The starting design is a nanobody that sits against a mostly loop-built surface of its target, a CoA-binding domain-containing protein. All structures and outcomes here are computed predictions, not experimental measurements.

Target: MRSAQQLLADANVIAVVGASREPYKPSHTVPLQMLRHGWRIIPVNPFVDEIFGVPTVPTLADLTEPVDLVTIFRPSRDAVEIVRQAAAIKAPAVWLQSGIASTEAKRIAEEAGMDYVQDRCMAVERAVAQLTKLP

Starting design: EVQLVESGGGLVQPGGSLTLSCAASGFTFSGADLAWYRQAPGKKRELVAGVFKSESTFYMDSVKGRFTISRDNAKNSVYLQMNSLRAEDTAVYYCAAFDASYGPKKYWGQGTLVTVSS

Predicted complex (target, then binder):
Amino acid sequence: MRSAQQLLADANVIAVVGASREPYKPSHTVPLQMLRHGWRIIPVNPFVDEIFGVPTVPTLADLTEPVDLVTIFRPSRDAVEIVRQAAAIKAPAVWLQSGIASTEAKRIAEEAGMDYVQDRCMAVERAVAQLTKLP
Amino acid sequence: EVQLVESGGGLVQPGGSLTLSCAASGFTFSGADLAWYRQAPGKKRELVAGVFKSESTFYMDSVKGRFTISRDNAKNSVYLQMNSLRAEDTAVYYCAAFDASYGPKKYWGQGTLVTVSS
Repeated sequence: MRSAQQLLADANVIAVVGASREPYKPSHTVPLQMLRHGWRIIPVNPFVDEIFGVPTVPTLADLTEPVDLVTIFRPSRDAVEIVRQAAAIKAPAVWLQSGIASTEAKRIAEEAGMDYVQDRCMAVERAVAQLTKLP
Repeated sequence: EVQLVESGGGLVQPGGSLTLSCAASGFTFSGADLAWYRQAPGKKRELVAGVFKSESTFYMDSVKGRFTISRDNAKNSVYLQMNSLRAEDTAVYYCAAFDASYGPKKYWGQGTLVTVSS
């Protein structure tokens, strides 16, 4: 089980389930911060076709490339299904953002062999560890 | 044959209320995510509100607190309750459904006009 900061250090491509076009929401500002520090961000949102200038995919099943980490900005009651989708695409890790936690999602992730983080802000963990993917 | 049929549009005064309905057929409604979009004259179509198959909802900031999206899986219908209407809410409103049963499928209604005017 990798730590949150080790997951970020290892990851280059992050899928963001529940990414939002609304500029002040954490589901916008957190992925944008990661993008600005050099991570490749794939926003997953069925309702809009781009976010922060990056094309969306409607679902995790629509990803056309492997991802290193799936992060989730949907309410806790949605987390179980999203973790199942992440397992189905063989994602190596899943990360539930601040305020999002589920005992069942954790159990499913661990049974599928995925590294699991919950209730932590990815942008905070990046900043604390001083991680960047910029040259 | 997939059909999405909107109804409930019309002329309403500022501050008024209106309920839009969208009746769906031809796909597994309970397995789809639903949304309302709108397009004002000279503007791009924009998302207004959405409801996932899990019944989690979300709204654009300008309608939050005034509009309520809901779904009734027994009636294959999605609704938009619009309260405290403003002139800037004037638009053609479209129902949309997102069914991933065979890959990403998007279905659109024909639209219903909402005019907010004295």

Residues are numbered sequentially along each chain, not by an antibody scheme. The target's Phe47 is surrounded by binder residues Asp33, Ala35, Tyr37, Leu47, Phe52, Phe58 and Phe98. To one side, the binder's CDR2 loop hydrogen-bonds to target Arg77 and Asp78 on a helix, while Pro104 in CDR3 rests on target Pro58 and Asp62. Each mutant changes the binder, starting from the best design so far.

## Mutant 1

Q: Is Glu55→Asp a gain or a loss for predicted binding?

A: Seemingly neither; a wash. In CDR2, Glu55 makes a backbone hydrogen bond with target Arg77, which the shorter Asp only grazes. Binder Phe98 also trades target Phe47 for Pro58 and Thr59. The lost bond appears dispensable, and the starting design stays.

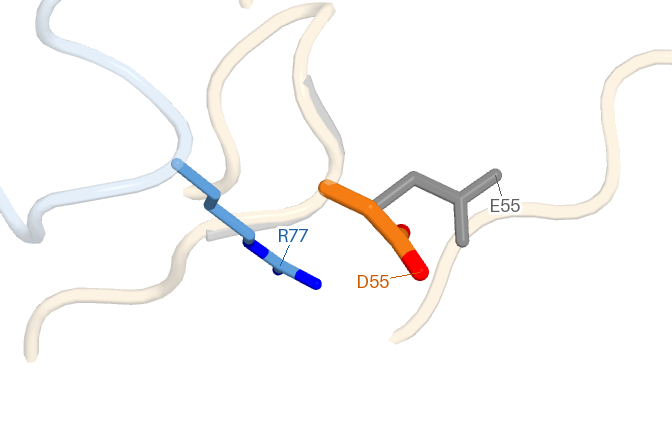
Glu55→Asp beside target Arg77, with the old side chain gray, the new one orange and the target blue. Here and below, any dashes link polar atoms that lie close in one sampled model; the description keeps to bonds found in a majority of the models.

## Mutant 2

Q: In which direction does Phe52→Leu push predicted binding?

A: Steeply downward. The ring of Phe52, in CDR2, lies against target Pro46, Phe47 and Arg74, and with Leu the binder cannot be placed reliably. Leu is hydrophobic too, which suggests that this patch needs a broad, flat ring. Phe52 stays.

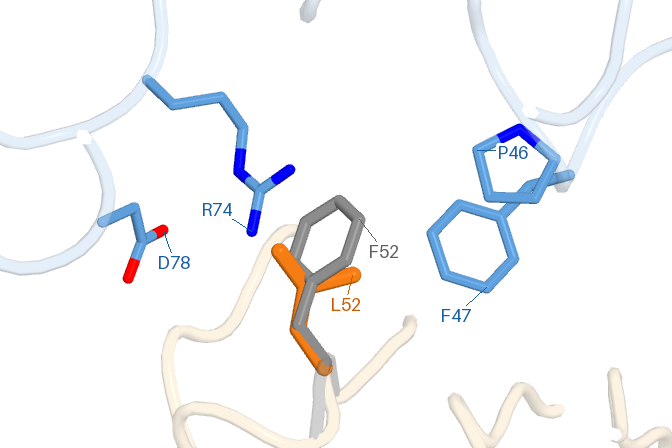
Phe52→Leu laid onto the earlier pose, with target Pro46, Phe47, Arg74 and Asp78.

## Mutant 3

Q: Does Phe52→Asn/Ser54→Gly help or hurt modelled binding?

A: It hurts badly, and neither change is kept. Asn replaces the ring with a small polar amide, while Gly removes the hydroxyl of Ser54, a hydrogen-bond partner of target Asp78. No dependable pose remains, and the blame cannot be divided between the changes.

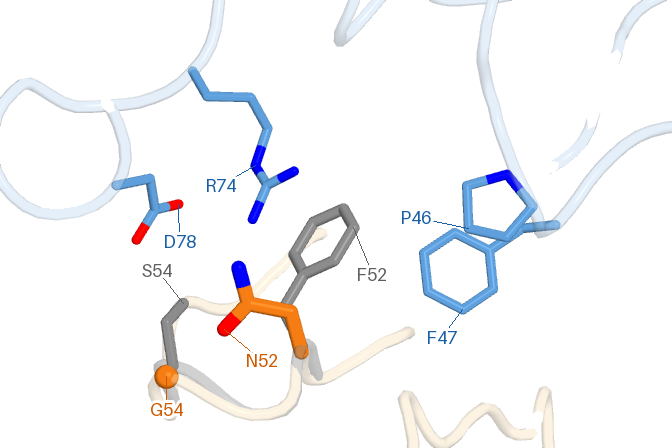
Phe52→Asn/Ser54→Gly laid onto the earlier pose, with target Pro46, Phe47, Arg74 and Asp78.

## Mutant 4

Q: Would you call Ser56→Tyr a gain or a loss for computed binding?

A: Apparently neither. Ser56 in CDR2 hydrogen-bonds to target Arg77 and Asp78, whereas Tyr leans on target Pro75. Ring-on-proline packing plausibly makes up for the lost polar contacts. With nothing gained, Ser56 remains.

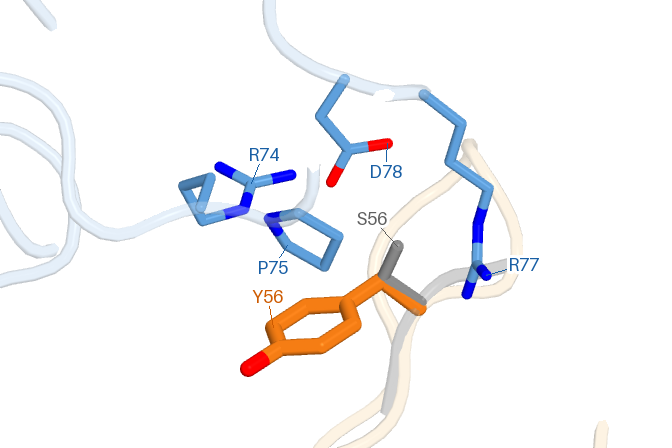
Ser56→Tyr near target Arg74, Pro75, Arg77 and Asp78.

## Mutant 5

Q: Which way does Ser56→Trp move predicted binding?

A: Downward, so Ser56 stays. Trp gives up the hydroxyl beside target Arg77 and Asp78, and the binder's placement becomes uncertain. Since Tyr is tolerated, the larger double ring may simply exceed the available room.

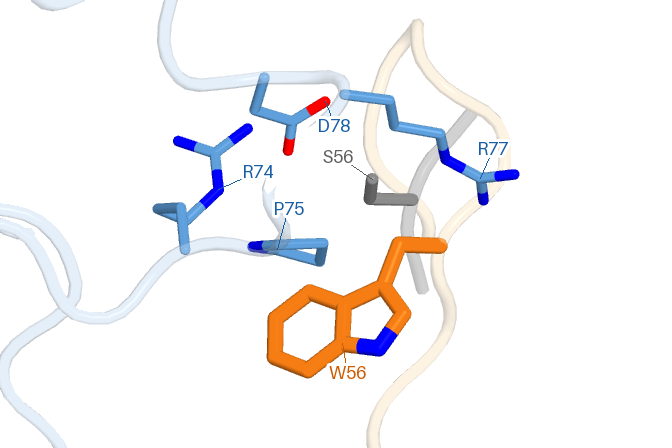
Ser56→Trp near target Arg74, Pro75, Arg77 and Asp78.

## Mutant 6

Q: Does Phe58→Asp help or hurt predicted binding?

A: It helps greatly. Phe58 in CDR2 is one of many residues touching target Phe47, while Asp forms a salt bridge with target Lys25. Binder Asp61 also settles against target Glu22, despite their like charges. A redundant hydrophobic contact seems to give way to a useful charge pair, and this becomes the best design so far.

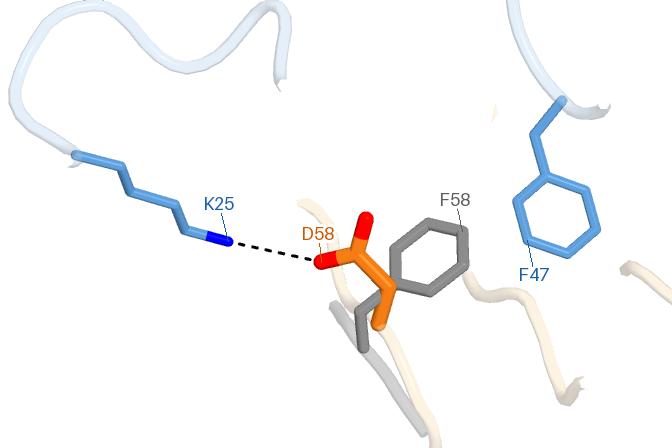
Phe58→Asp with target Lys25 and Phe47.

## Mutant 7

Q: In your view, is Lys106→Leu a gain or a loss for modelled binding?

A: Seemingly a large loss. Lys106 in CDR3 only brushes target Pro46, Phe47 and Asp49, yet the Leu mutant has no trustworthy pose. Such light contacts do not explain the drop, although attraction to Asp49 might contribute. Lys106 is retained.

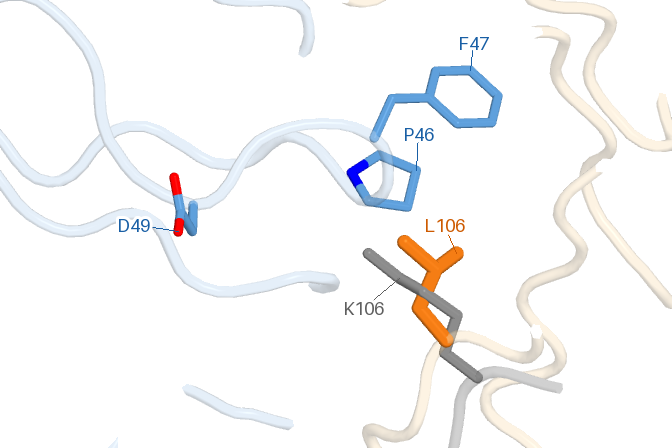
Lys106→Leu near target Pro46, Phe47 and Asp49.

## Mutant 8

Q: In which direction does Phe52→Ile/Tyr59→Leu push computed binding?

A: Far downward, and both changes are dropped. Ile removes the ring that meets target Pro46, Phe47 and Arg74, while Leu replaces a CDR2 residue that hardly reaches target Lys25. The binder no longer docks convincingly. Mutant 2 makes position 52 the likelier cause, but Leu59 is not cleared.

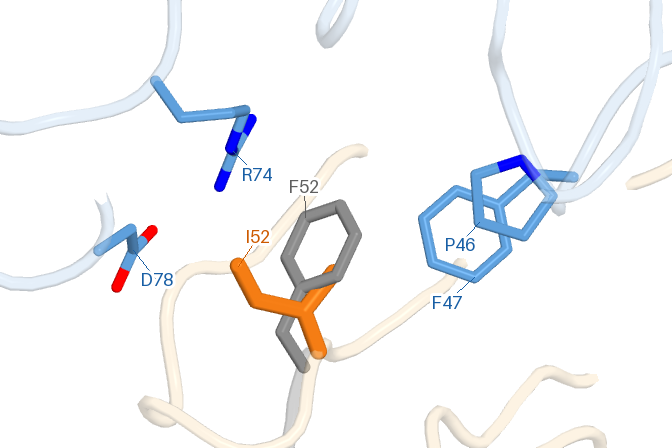
Phe52→Ile with target Pro46, Phe47, Arg74 and Asp78.

## Mutant 9

Q: Is Phe98→Arg expected to help or hurt binding?

A: It is predicted to hurt. In the best design so far, Phe98 of CDR3 covers target Pro46, Pro58 and Thr59. Arg keeps only Pro58 of these and adds a salt bridge to target Asp62, while binder Lys64 comes near the similarly charged target Lys25. The bridge apparently cannot repay the lost packing and possible repulsion, so Phe98 stays.

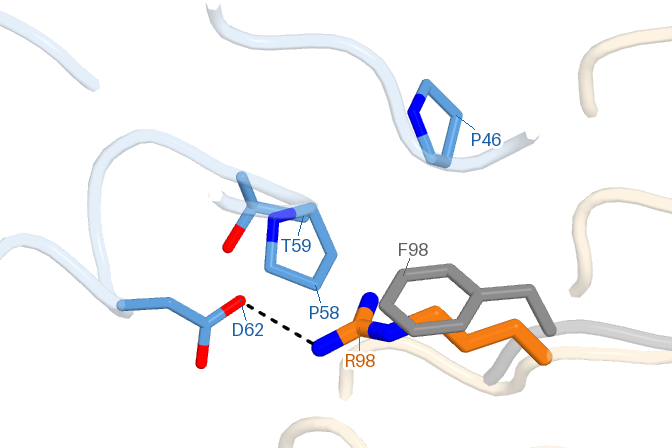
Phe98→Arg with target Pro46, Pro58, Thr59 and Asp62.

## Mutant 10

Q: Would you judge Asp58→Tyr a gain or a loss for predicted binding?

A: Seemingly a wash, so Asp58 stays. Tyr trades the salt bridge with target Lys25 for packing against target Ser20 and Phe47 and a hydrogen bond to the backbone of target Arg21. Elsewhere, binder Phe98 leaves target Pro46, and binder Lys64 nears Lys25. Since Tyr matches Asp where Phe falls well short, this position may need a polar group more than a charge.

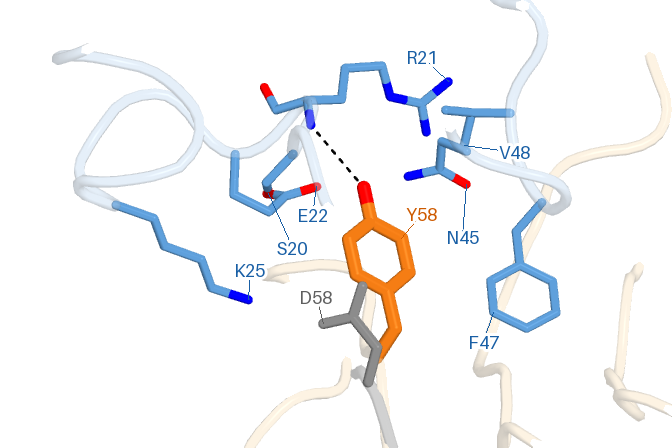
Asp58→Tyr among target residues including Ser20, Arg21, Lys25 and Phe47.

## Mutant 11

Q: Which way does Phe52→Tyr/Phe98→Ile push modelled binding?

A: Upward. Tyr52 preserves the ring's contacts with target Pro46, Phe47 and Arg74. Ile98 sits against target Phe47, where Phe98 lay on target Pro46, Pro58 and Thr59. This mutant alone cannot tell which change matters, and both enter the best design so far.

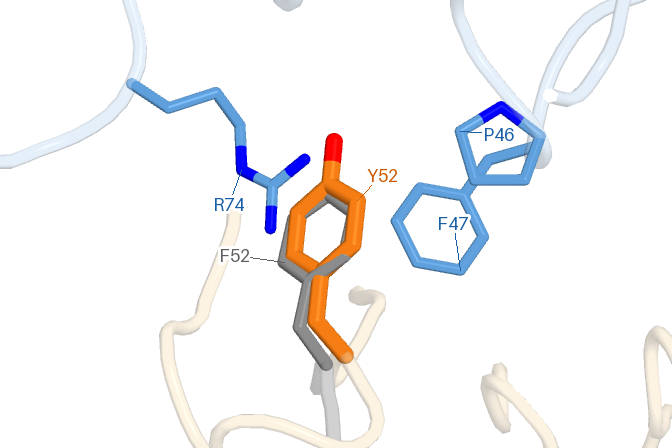
Phe52→Tyr with target Pro46, Phe47 and Arg74.

## Mutant 12

Q: With Ile98 in place, does Tyr52→Phe help or hurt predicted binding?

A: It hurts. Only the hydroxyl is removed, so Tyr52 earns its place in this background and is kept. Both rings touch target Pro46, Phe47 and Arg74, which leaves the difference unexplained by the contacts.

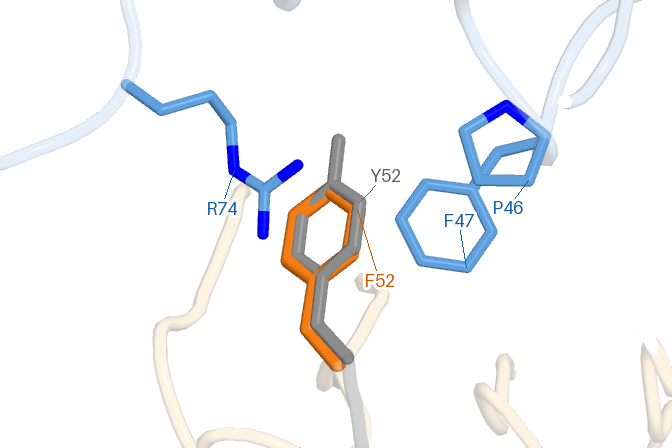
Tyr52→Phe with target Pro46, Phe47 and Arg74.

## Mutant 13

Q: Is Ala35→Ile/Tyr52→Val a gain or a loss for computed binding?

A: Seemingly a heavy loss, with no credible pose. Ala35 in CDR1 lies against target Phe47, which the bulkier Ile may crowd, and Val probably cannot span target Pro46, Phe47 and Arg74 as Tyr does. Either change could be responsible, and neither is kept.

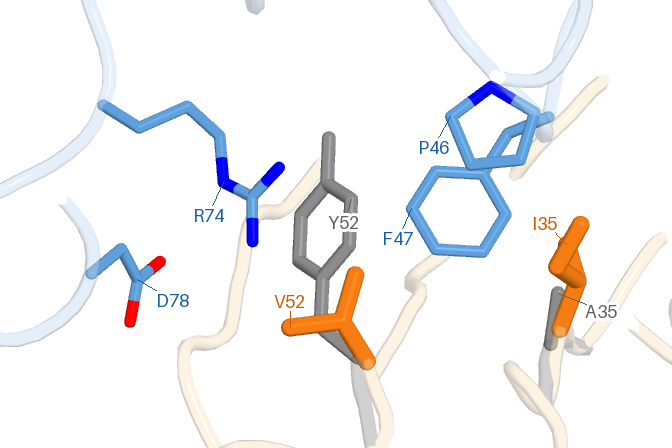
Ala35→Ile/Tyr52→Val laid onto the earlier pose, with target Pro46, Phe47, Arg74 and Asp78.

## Mutant 14

Q: In which direction does Tyr52→Gln/Asp58→Tyr push predicted binding?

A: Sharply downward, and the pair is discarded. The binder loses both its ring at 52 and its salt bridge to target Lys25, and its position is unresolved. Tyr58 alone is neutral in an earlier background, so suspicion falls mainly on the flexible, polar Gln.

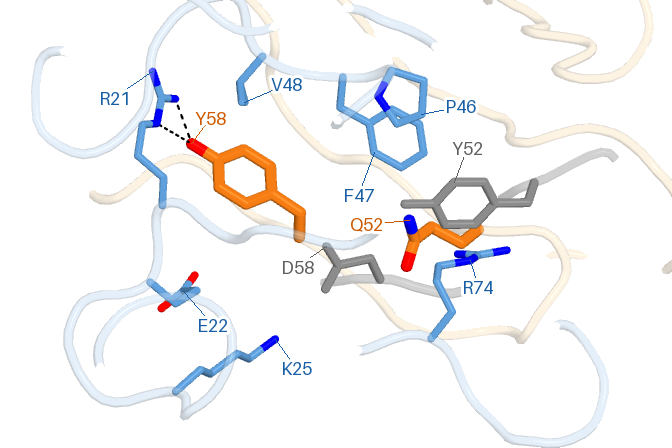
Tyr52→Gln/Asp58→Tyr among target residues including Lys25, Pro46, Phe47 and Arg74.

## Mutant 15

Q: Does Ala100→Tyr help or hurt modelled binding?

A: It helps. Ala100 in CDR3 scarcely reaches target Thr59, whereas Tyr lies against it. The larger side chain probably extends the interface over surface that a methyl group leaves uncovered, and the change is kept.

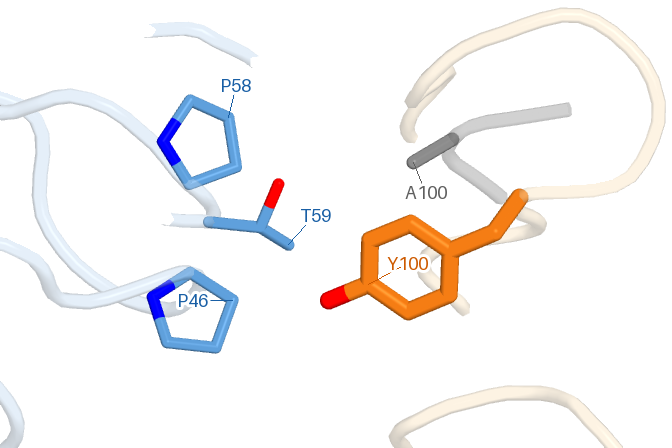
Ala100→Tyr near target Pro46, Pro58 and Thr59.

## What the target wants

The best design overall is mutant 15, which carries Phe52→Tyr/Phe58→Asp/Phe98→Ile/Ala100→Tyr. It is predicted to bind far better than the starting design, and its interface is modelled with confidence.

Final design: EVQLVESGGGLVQPGGSLTLSCAASGFTFSGADLAWYRQAPGKKRELVAGVYKSESTDYMDSVKGRFTISRDNAKNSVYLQMNSLRAEDTAVYYCAAIDYSYGPKKYWGQGTLVTVSS

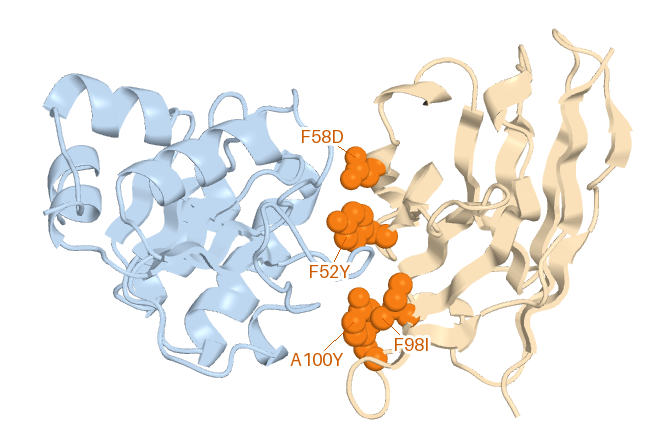
The final complex, with the target pale blue, the binder pale orange and the side chains that differ from the start as orange spheres.

The predictions favor a binder that encloses target Phe47, here with Asp33, Ala35, Leu47, Tyr52 and Ile98, while binder Tyr37 hydrogen-bonds to its backbone. The clearest preference is for an aromatic ring at binder position 52, with Tyr ahead of Phe. Every mutant lacking that ring fares far worse, though only Leu is tested alone.

Around this core, they favor a polar group at binder position 58, either Asp for target Lys25 or Tyr for the backbone of target Arg21. Binder Ser54 and Ser56 supply hydrogen bonds to the target helix bearing Arg77 and Asp78, although Tyr also serves at 56. In CDR3, the preferred pattern is a hydrophobic residue at 98, Tyr at 100 against target Thr59, and Lys retained at 106. The predictions argue against Trp at 56, Arg at 98, Leu at 106 and, most consistently, giving up the ring at 52.